# Side-chain replacements in a nanobody designed against SRP19

The target is the signal recognition particle 19 kDa protein (SRP19) of a Thermoplasmatota archaeon.

Target sequence: MVRKERKTWIIYPEYFDKSKSRSEGRRVPTELSVSSPKLKEIGAILDSLDIPNRLEKYQHHPASWYEGNGRVFIPKQKGSKQEILKIIAEKLKERKKEQ

Starting nanobody, numbered sequentially along the chain: QVQLQESGGGLVQAGGSLRLSCAASGSLSIPNDLGWYRQAPGKQRELVAAIKPGGRLVYANSVKGRFTISRDNAANTVYLQMNSLKPEDTAVYYCNVLRYINPDEPYEYWGQGTQVTVSS

The predicted pose of the binder on its target:
Amino acid sequence: MVRKERKTWIIYPEYFDKSKSRSEGRRVPTELSVSSPKLKEIGAILDSLDIPNRLEKYQHHPASWYEGNGRVFIPKQKGSKQEILKIIAEKLKERKKEQ
Amino acid sequence: QVQLQESGGGLVQAGGSLRLSCAASGSLSIPNDLGWYRQAPGKQRELVAAIKPGGRLVYANSVKGRFTISRDNAANTVYLQMNSLKPEDTAVYYCNVLRYINPDEPYEYWGQGTQVTVSS
């Protein structure tokens, strides 16, 4: 029987959020960060890089500003997680410039 | 290694109830997410409910108040009680375990899925 464990990386929008400190979840330098990164934007960037991804979103009470921003799962990529985070961050900044 | 087997799916009329079970083989002693996902034809797999490390429960907004996730540690089994079912709940339901050996790089396990069909 072939049964495979798959290593997965989890990526949160807070990793790229300029308004967050590192203790609050930011994982890239402020210079690479953007305002209000969205889960769908990260998904679209991963699609453009041909990286399989699964978006996981959940919502809480509509008036709650504390609700989670979701997370995305990708298969472990070659290289370091930090390398892929920087690529995503750069693409997020490009998208914000075009908006 | 963890293996997951779902059961309890079937055909049910709208307004009805089903209880899904997911039996796990293997150890779940390290921190883990235990969850139910579903996938309707032509759609991406989506989270329905999860039990987080420490016991916090998470539900998709579309199922809150109707579905209840629970765990029986003695039976090594996770349940999804589904009440007030709607045709929109029709999907293949998958059991999922994330084992957090590394907080950002969990090992992920899936069951084979069980079909739930809700007729109007």

All structures and binding outcomes described here are computed, and none has been measured.

## Step 1: D33→S and E105→R

The predicted effect on affinity of D33→S in CDR1 with E105→R in CDR3 is detrimental. Both replacements remove an acid, and the second adds a positive charge. Neither the starting design nor the variant can be placed reliably on the target, so no contact explains the result. The starting design remains the parent, the best design so far and the one on which the next replacements are made.

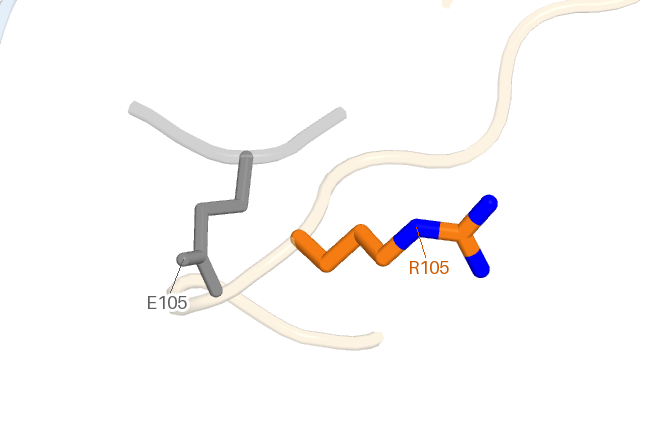
E105→R, with the old binder laid onto the new pose and no target residue near enough to draw; close-ups show old side chains in gray, new ones in orange and target residues in blue. Here and below, any dashes link polar atoms that lie close in one sampled model; the text counts only contacts that most of the models share.

## Step 2: K52→R and Y107→N

Once K52→R in CDR2 and Y107→N in CDR3 are made, the modelled interaction is strengthened. A well-defined pose now emerges. The binder's R52 lies against target E67 and forms a salt bridge with it, despite the nearby positive charge of target R71, while N107 grazes target E5 and R6. Either replacement could be responsible, and both are carried forward.

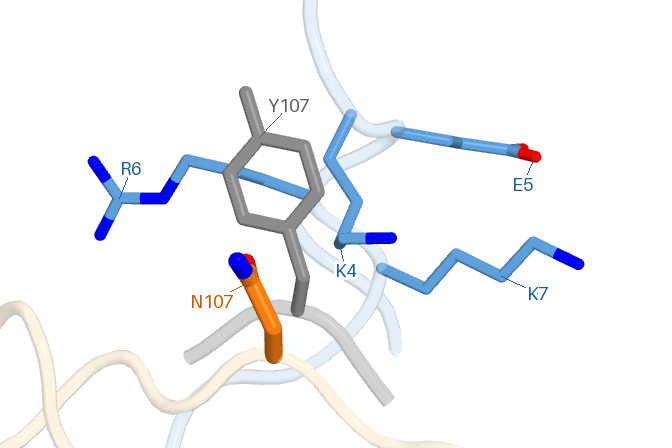
Y107→N beside target K4, E5, R6 and K7.

## Step 3: V58→M and Y100→N

What V58→M in CDR2 and Y100→N in CDR3 produce is much weaker predicted binding. In the parent, the binder's V58 rests against target Y58, and its Y100 lies on target I10 while hydrogen-bonding to R71. The variant has no dependable pose. Methionine may fit poorly, or asparagine may be too small and polar to stand in for the ring. The parent is kept.

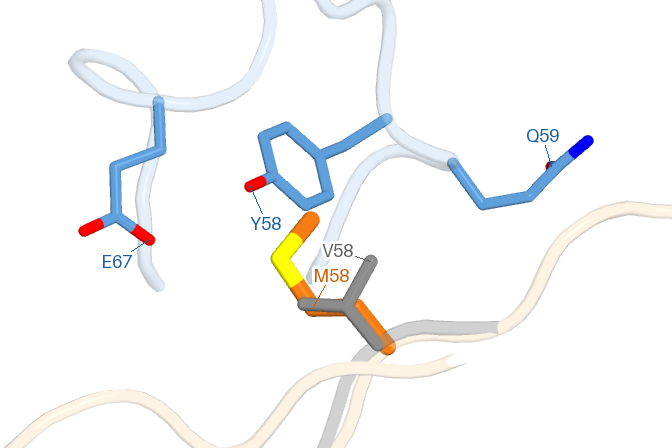
V58→M near target Y58, Q59 and E67, with the variant laid onto the earlier pose.

## Step 4: V58→P and Y109→P

Swapping in V58→P and, in CDR3, Y109→P is expected to leave a weaker binder. The parent's V58 meets the ring of target Y58, whereas Y109 only brushes target K4. The pose again becomes uncertain. Proline restricts the backbone and lacks an amide hydrogen, so either replacement might distort the binder. Neither is retained.

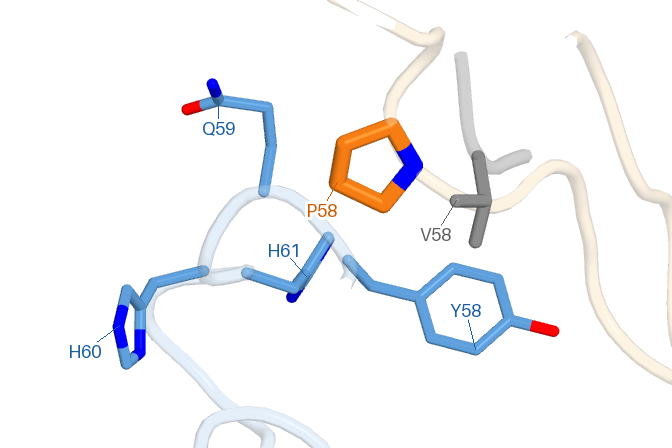
V58→P near target Y58, Q59, H60 and H61, with the variant laid onto the earlier pose.

## Step 5: D33→E

Against the parent, D33→E is predicted to give a better binder. Both acids form a salt bridge with target R71, so the type of contact is unchanged. The extra methylene of glutamate may let the carboxylate meet the arginine with less strain. The gain belongs to this single replacement, and E33 joins the parent.

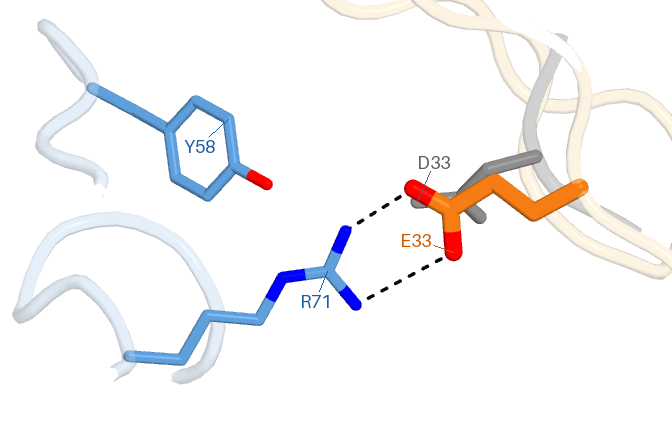
D33→E with target Y58 and R71.

## Step 6: D104→Y and Y109→H

The computed effect on affinity of D104→Y with Y109→H, both in CDR3, is strongly detrimental. The parent's D104 pairs its backbone with that of target I10 and hydrogen-bonds to target Y15 and K81. Tyrosine keeps only the backbone bond to K81, while H109 lies against target E5 as Y109 does.

Elsewhere, the binder's R52 gains a hydrogen bond to target Q59, but V58 leaves target Y58 and Y100 loses its bond to target R71. The contacts suggest position 104 as the likelier cause, though it is not changed alone. The parent stands.

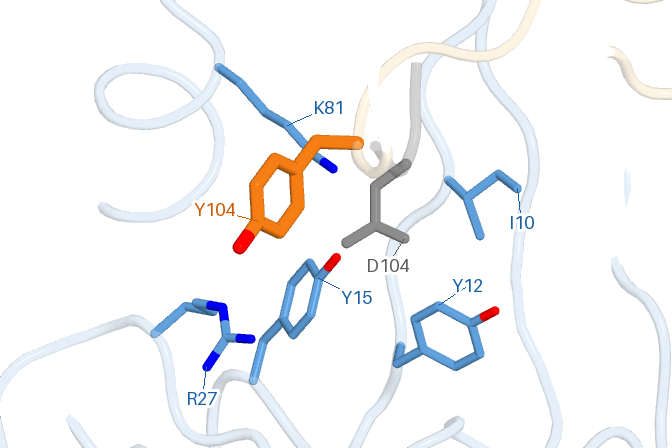
D104→Y among target I10, Y12, Y15, R27 and K81.

## Step 7: V58→F and E108→Y

Once V58→F and, in CDR3, E108→Y are made, the predicted interaction is severely undermined. The parent's E108 makes a backbone hydrogen bond with target R6 and a salt bridge with target R54. Tyrosine cannot supply that charge, and phenylalanine may crowd target Y58 where valine fits. No reliable pose survives, and both replacements are dropped.

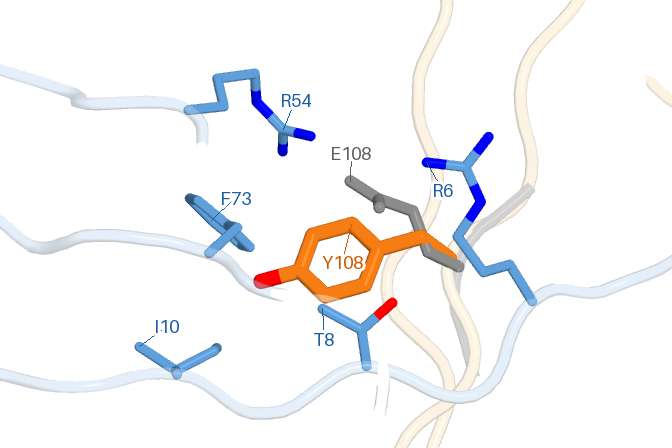
E108→Y near target R6, T8, I10, R54 and F73, with the variant laid onto the earlier pose.

## Step 8: E33→Y and R52→N

Together, E33→Y and R52→N produce far weaker modelled binding. In the parent, E33 pairs with target R71, and R52, close to that same arginine, now lies along target Y58 and hydrogen-bonds to it. The variant cannot be placed with confidence. Removing both long, charged side chains plausibly leaves this patch unsupported, and the parent is unchanged.

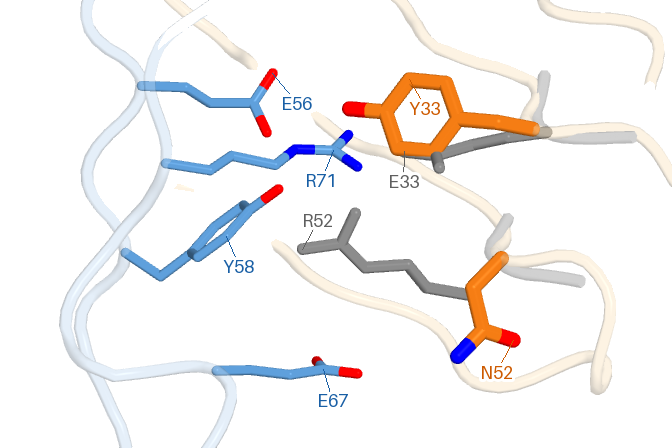
R52→N and E33→Y near target E56, Y58, E67 and R71, with the variant laid onto the earlier pose.

## Step 9: E105→H and P106→E

Swapping in E105→H and P106→E in CDR3 is expected to leave a much weaker binder. The parent's E105 rests on target W9, while P106 contacts target I10 and forms a backbone hydrogen bond with T8. The variant's pose is unresolved. A carboxylate beside the nonpolar I10 is a plausible cost, though histidine may contribute too. Neither replacement is kept.

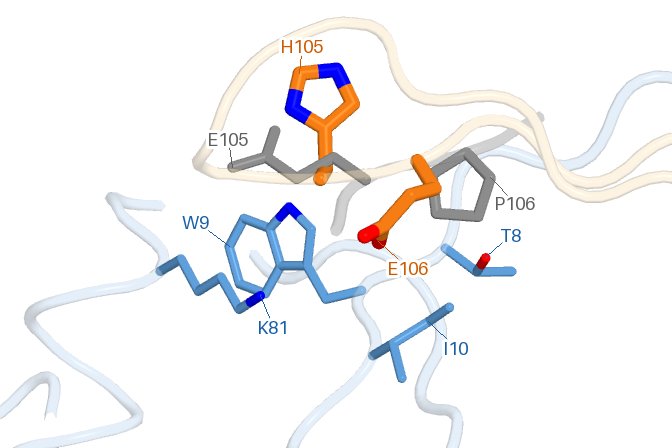
P106→E and E105→H with target T8, W9, I10 and K81.

## Step 10: L98→R and Y100→F

Against the parent, L98→R with Y100→F in CDR3 is predicted to give a poorer binder. Like leucine, R98 contacts target F73, and it adds a salt bridge with target E56, but its charge sits near target R54 and R71. F100 lacks the hydroxyl that bonds to R71 and only skims target I10. The binder's E105 gains a salt bridge with target K76. Repulsion among the arginines may outweigh the new pairings, and the variant is set aside.

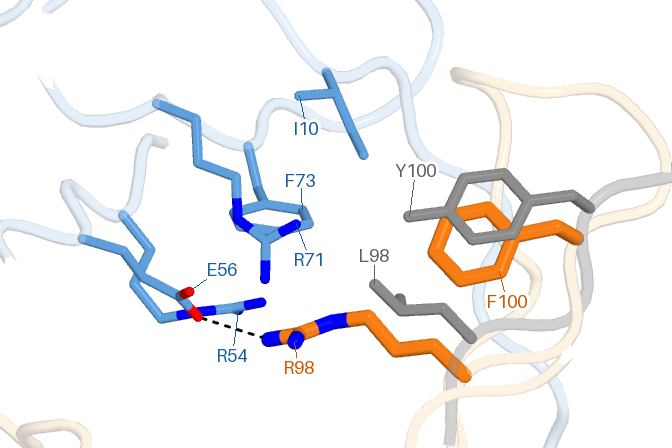
L98→R and Y100→F among target I10, R54, E56, R71 and F73.

## Step 11: P103→H and P106→V

The predicted effect on affinity of P103→H with P106→V in CDR3 is beneficial. P103 has no persistent contact, and histidine only lightly meets target Y12 and Y15. V106 keeps the backbone bond to target T8 and fits against both T8 and I10, where proline's side chain meets only I10.

The binder's D104 also settles against I10 as Y100 withdraws from it, and E105 forms a salt bridge with target K76. Valine favors an extended backbone and may suit this target strand, although removing either proline could help. Both replacements enter the parent.

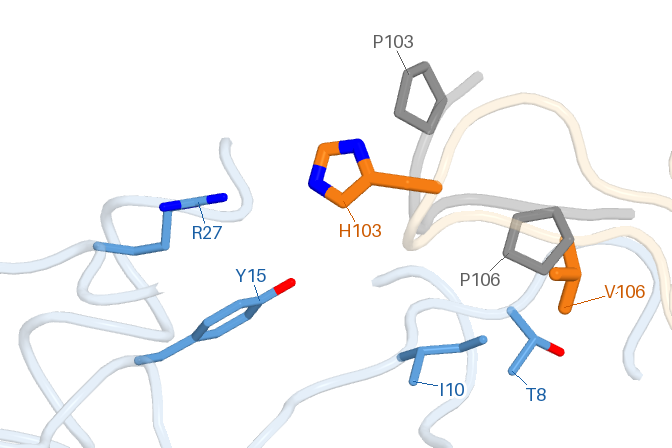
P106→V and P103→H with target T8, I10, Y15 and R27.

## Step 12: N102→R and E105→L

Once N102→R and E105→L are made in CDR3, the computed interaction is strengthened. Position 102 has no lasting target contact before or after. E105 lies against target W9 and K76 and forms a salt bridge with the latter, whereas L105 rests on target K7, presumably along its hydrocarbon stem. The binder's D104 loses its side contact with target I10 and its backbone bond to K81. These contacts do not readily explain the gain. Both replacements are carried forward.

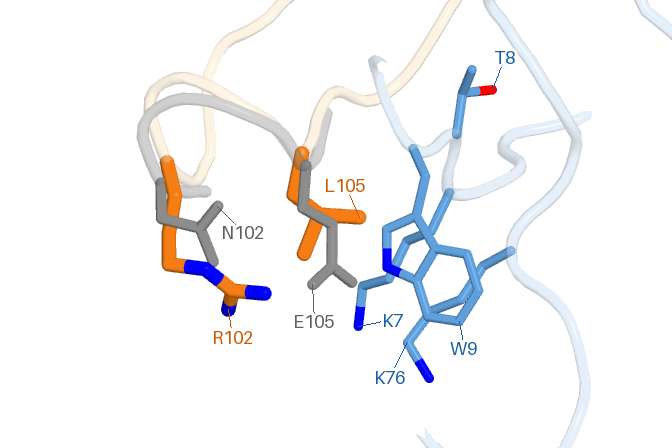
E105→L and N102→R with target K7, T8, W9 and K76.

## Step 13: R56→W and I101→E

What R56→W in CDR2 and I101→E in CDR3 produce is much weaker predicted binding. The binder's R56 has no stable partner, while tryptophan reaches target H61 and A63. At position 101, nonpolar contact with target K7 gives way to a salt bridge, and the binder's R52 loses its salt bridge with target E56. The new contacts apparently fail to repay those lost, so the parent is retained.

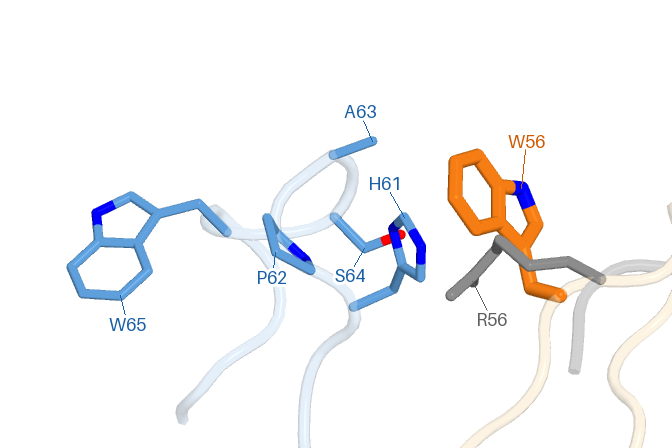
R56→W beside target H61, P62, A63, S64 and W65.

## Step 14: I101→T and V106→G

Swapping in I101→T and V106→G is expected to leave a far weaker binder. Threonine only grazes target K7, against which isoleucine fits. Glycine preserves the backbone bond to target T8 but has no side chain to cover T8 and I10, and the binder's E108 loses its hydrogen bond to T8.

New contacts form between binder R52 and target Y58, binder Y100 and target I10, and binder E108 and target F73. They seem not to offset the reduced nonpolar contact, and the variant is discarded.

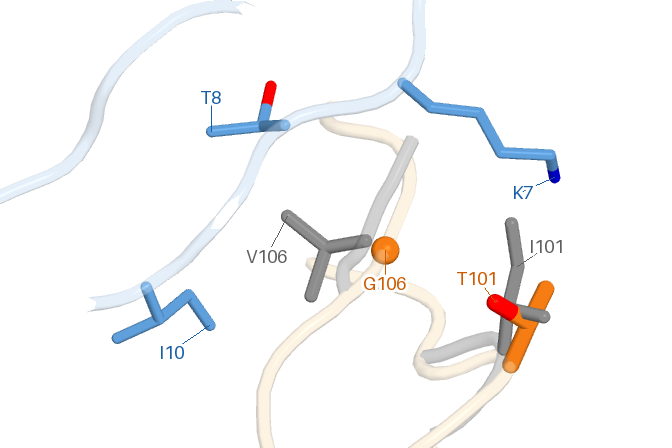
V106→G and I101→T with target K7, T8 and I10.

## Step 15: E33→S and Y59→N

Against the parent, E33→S with Y59→N in CDR2 is predicted to leave binding about the same. Serine gives up the salt bridge with target R71 but also removes a negative charge from beside target E56. Y59 only brushes target Q59, whereas N59 makes a backbone hydrogen bond to target H60. The binder's R99 gains a salt bridge with target E5. Gains and losses may cancel, so the acid at 33 appears dispensable in this setting. The parent stays.

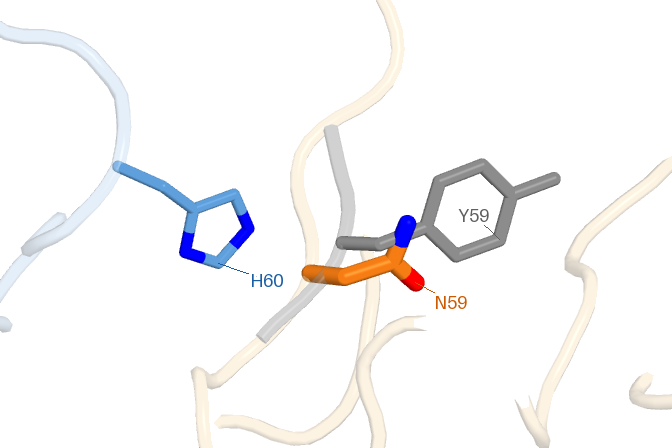
Y59→N beside target H60.

## Step 16: V106→A and E108→S

The modelled effect on affinity of V106→A with E108→S is detrimental. Alanine retains the backbone bond to target T8 but not valine's fit against T8 and I10. Serine loses glutamate's hydrogen bond to T8 and salt bridge with target R54, and merely skims target K4, E5 and R6.

The binder's Y37 shifts from target R54 to E56, its L47 and V58 meet target Y58, and its R52 loses the salt bridge with E56. Both shortened side chains plausibly contribute, and neither is adopted.

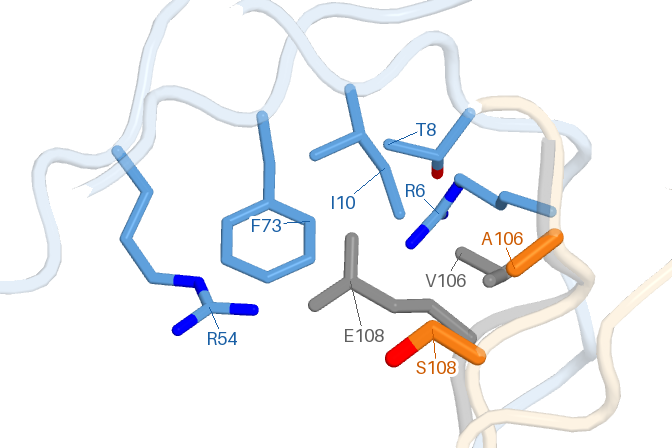
V106→A and E108→S with target R6, T8, I10, R54 and F73.

## Step 17: Y59→H and Y100→F

Once Y59→H and Y100→F are made, the predicted interaction is roughly preserved. H59 trades a faint contact with target Q59 for a backbone hydrogen bond to target H60, and the binder's R56 bonds to the backbone of target H61. F100 loses the hydrogen bond to target R71 and only lightly meets R71 and I10. The hydroxyl thus seems expendable here, which hints that R98 is the main cost in step 10. The parent is kept.

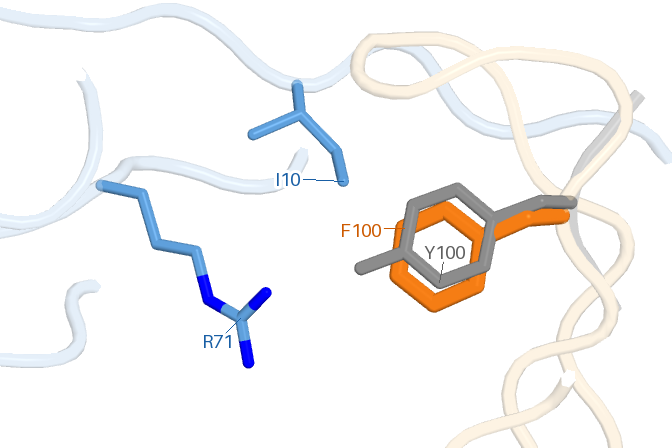
Y100→F with target I10 and R71.

## What the target wants from a binder

The best design comes from step 12 and carries D33→E, K52→R, N102→R, P103→H, E105→L, P106→V and Y107→N. It has a confidently modelled interface and is predicted to bind far better than the starting design.

Final sequence: QVQLQESGGGLVQAGGSLRLSCAASGSLSIPNELGWYRQAPGKQRELVAAIRPGGRLVYANSVKGRFTISRDNAANTVYLQMNSLKPEDTAVYYCNVLRYIRHDLVNEYWGQGTQVTVSS

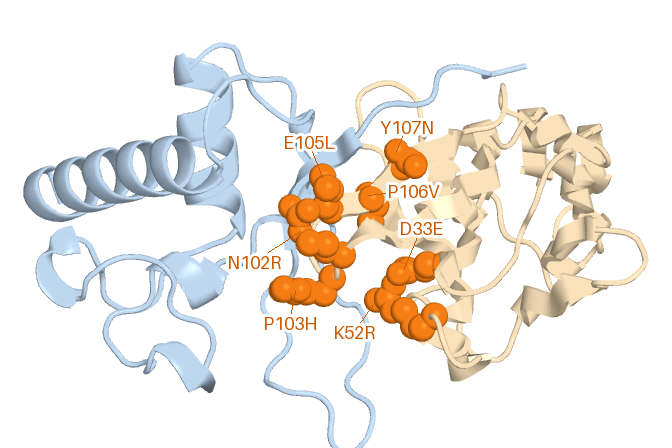
The final complex, with the target in pale blue, the binder in pale orange and side chains that differ from the start as orange spheres.

The predictions favor a CDR3 that runs along the target's strand from K7 to I10, with backbone hydrogen bonds from binder D104 to target I10 and from binder V106 to target T8. Nonpolar side chains accompany this pairing: the binder's I101 and L105 against target K7, V106 against T8 and I10, and L98 against F73. The binder's N107 and Y109 engage the adjoining loop at target E5, with N107 also bonding to the backbone of R6.

Around this core, the models favor acids facing the target's basic residues: binder D104 at K81, E108 at R54 and, less strictly, E33 at R71. The binder's R52 pairs with target E56, and either aromatic ring tried at position 100 can be tolerated. The binder's framework also contributes, with Y37 at target R54 and E56, W110 at R54, L47 at E56 and A60 at Q59.

The predictions disfavor variants that shrink or charge binder positions 101 and 106, put tyrosine in place of D104, remove the acid at 108, replace V58, or bring arginine to position 98 near target R54 and R71. Each of these warnings rests on paired replacements, so the responsibility of any one position remains an inference.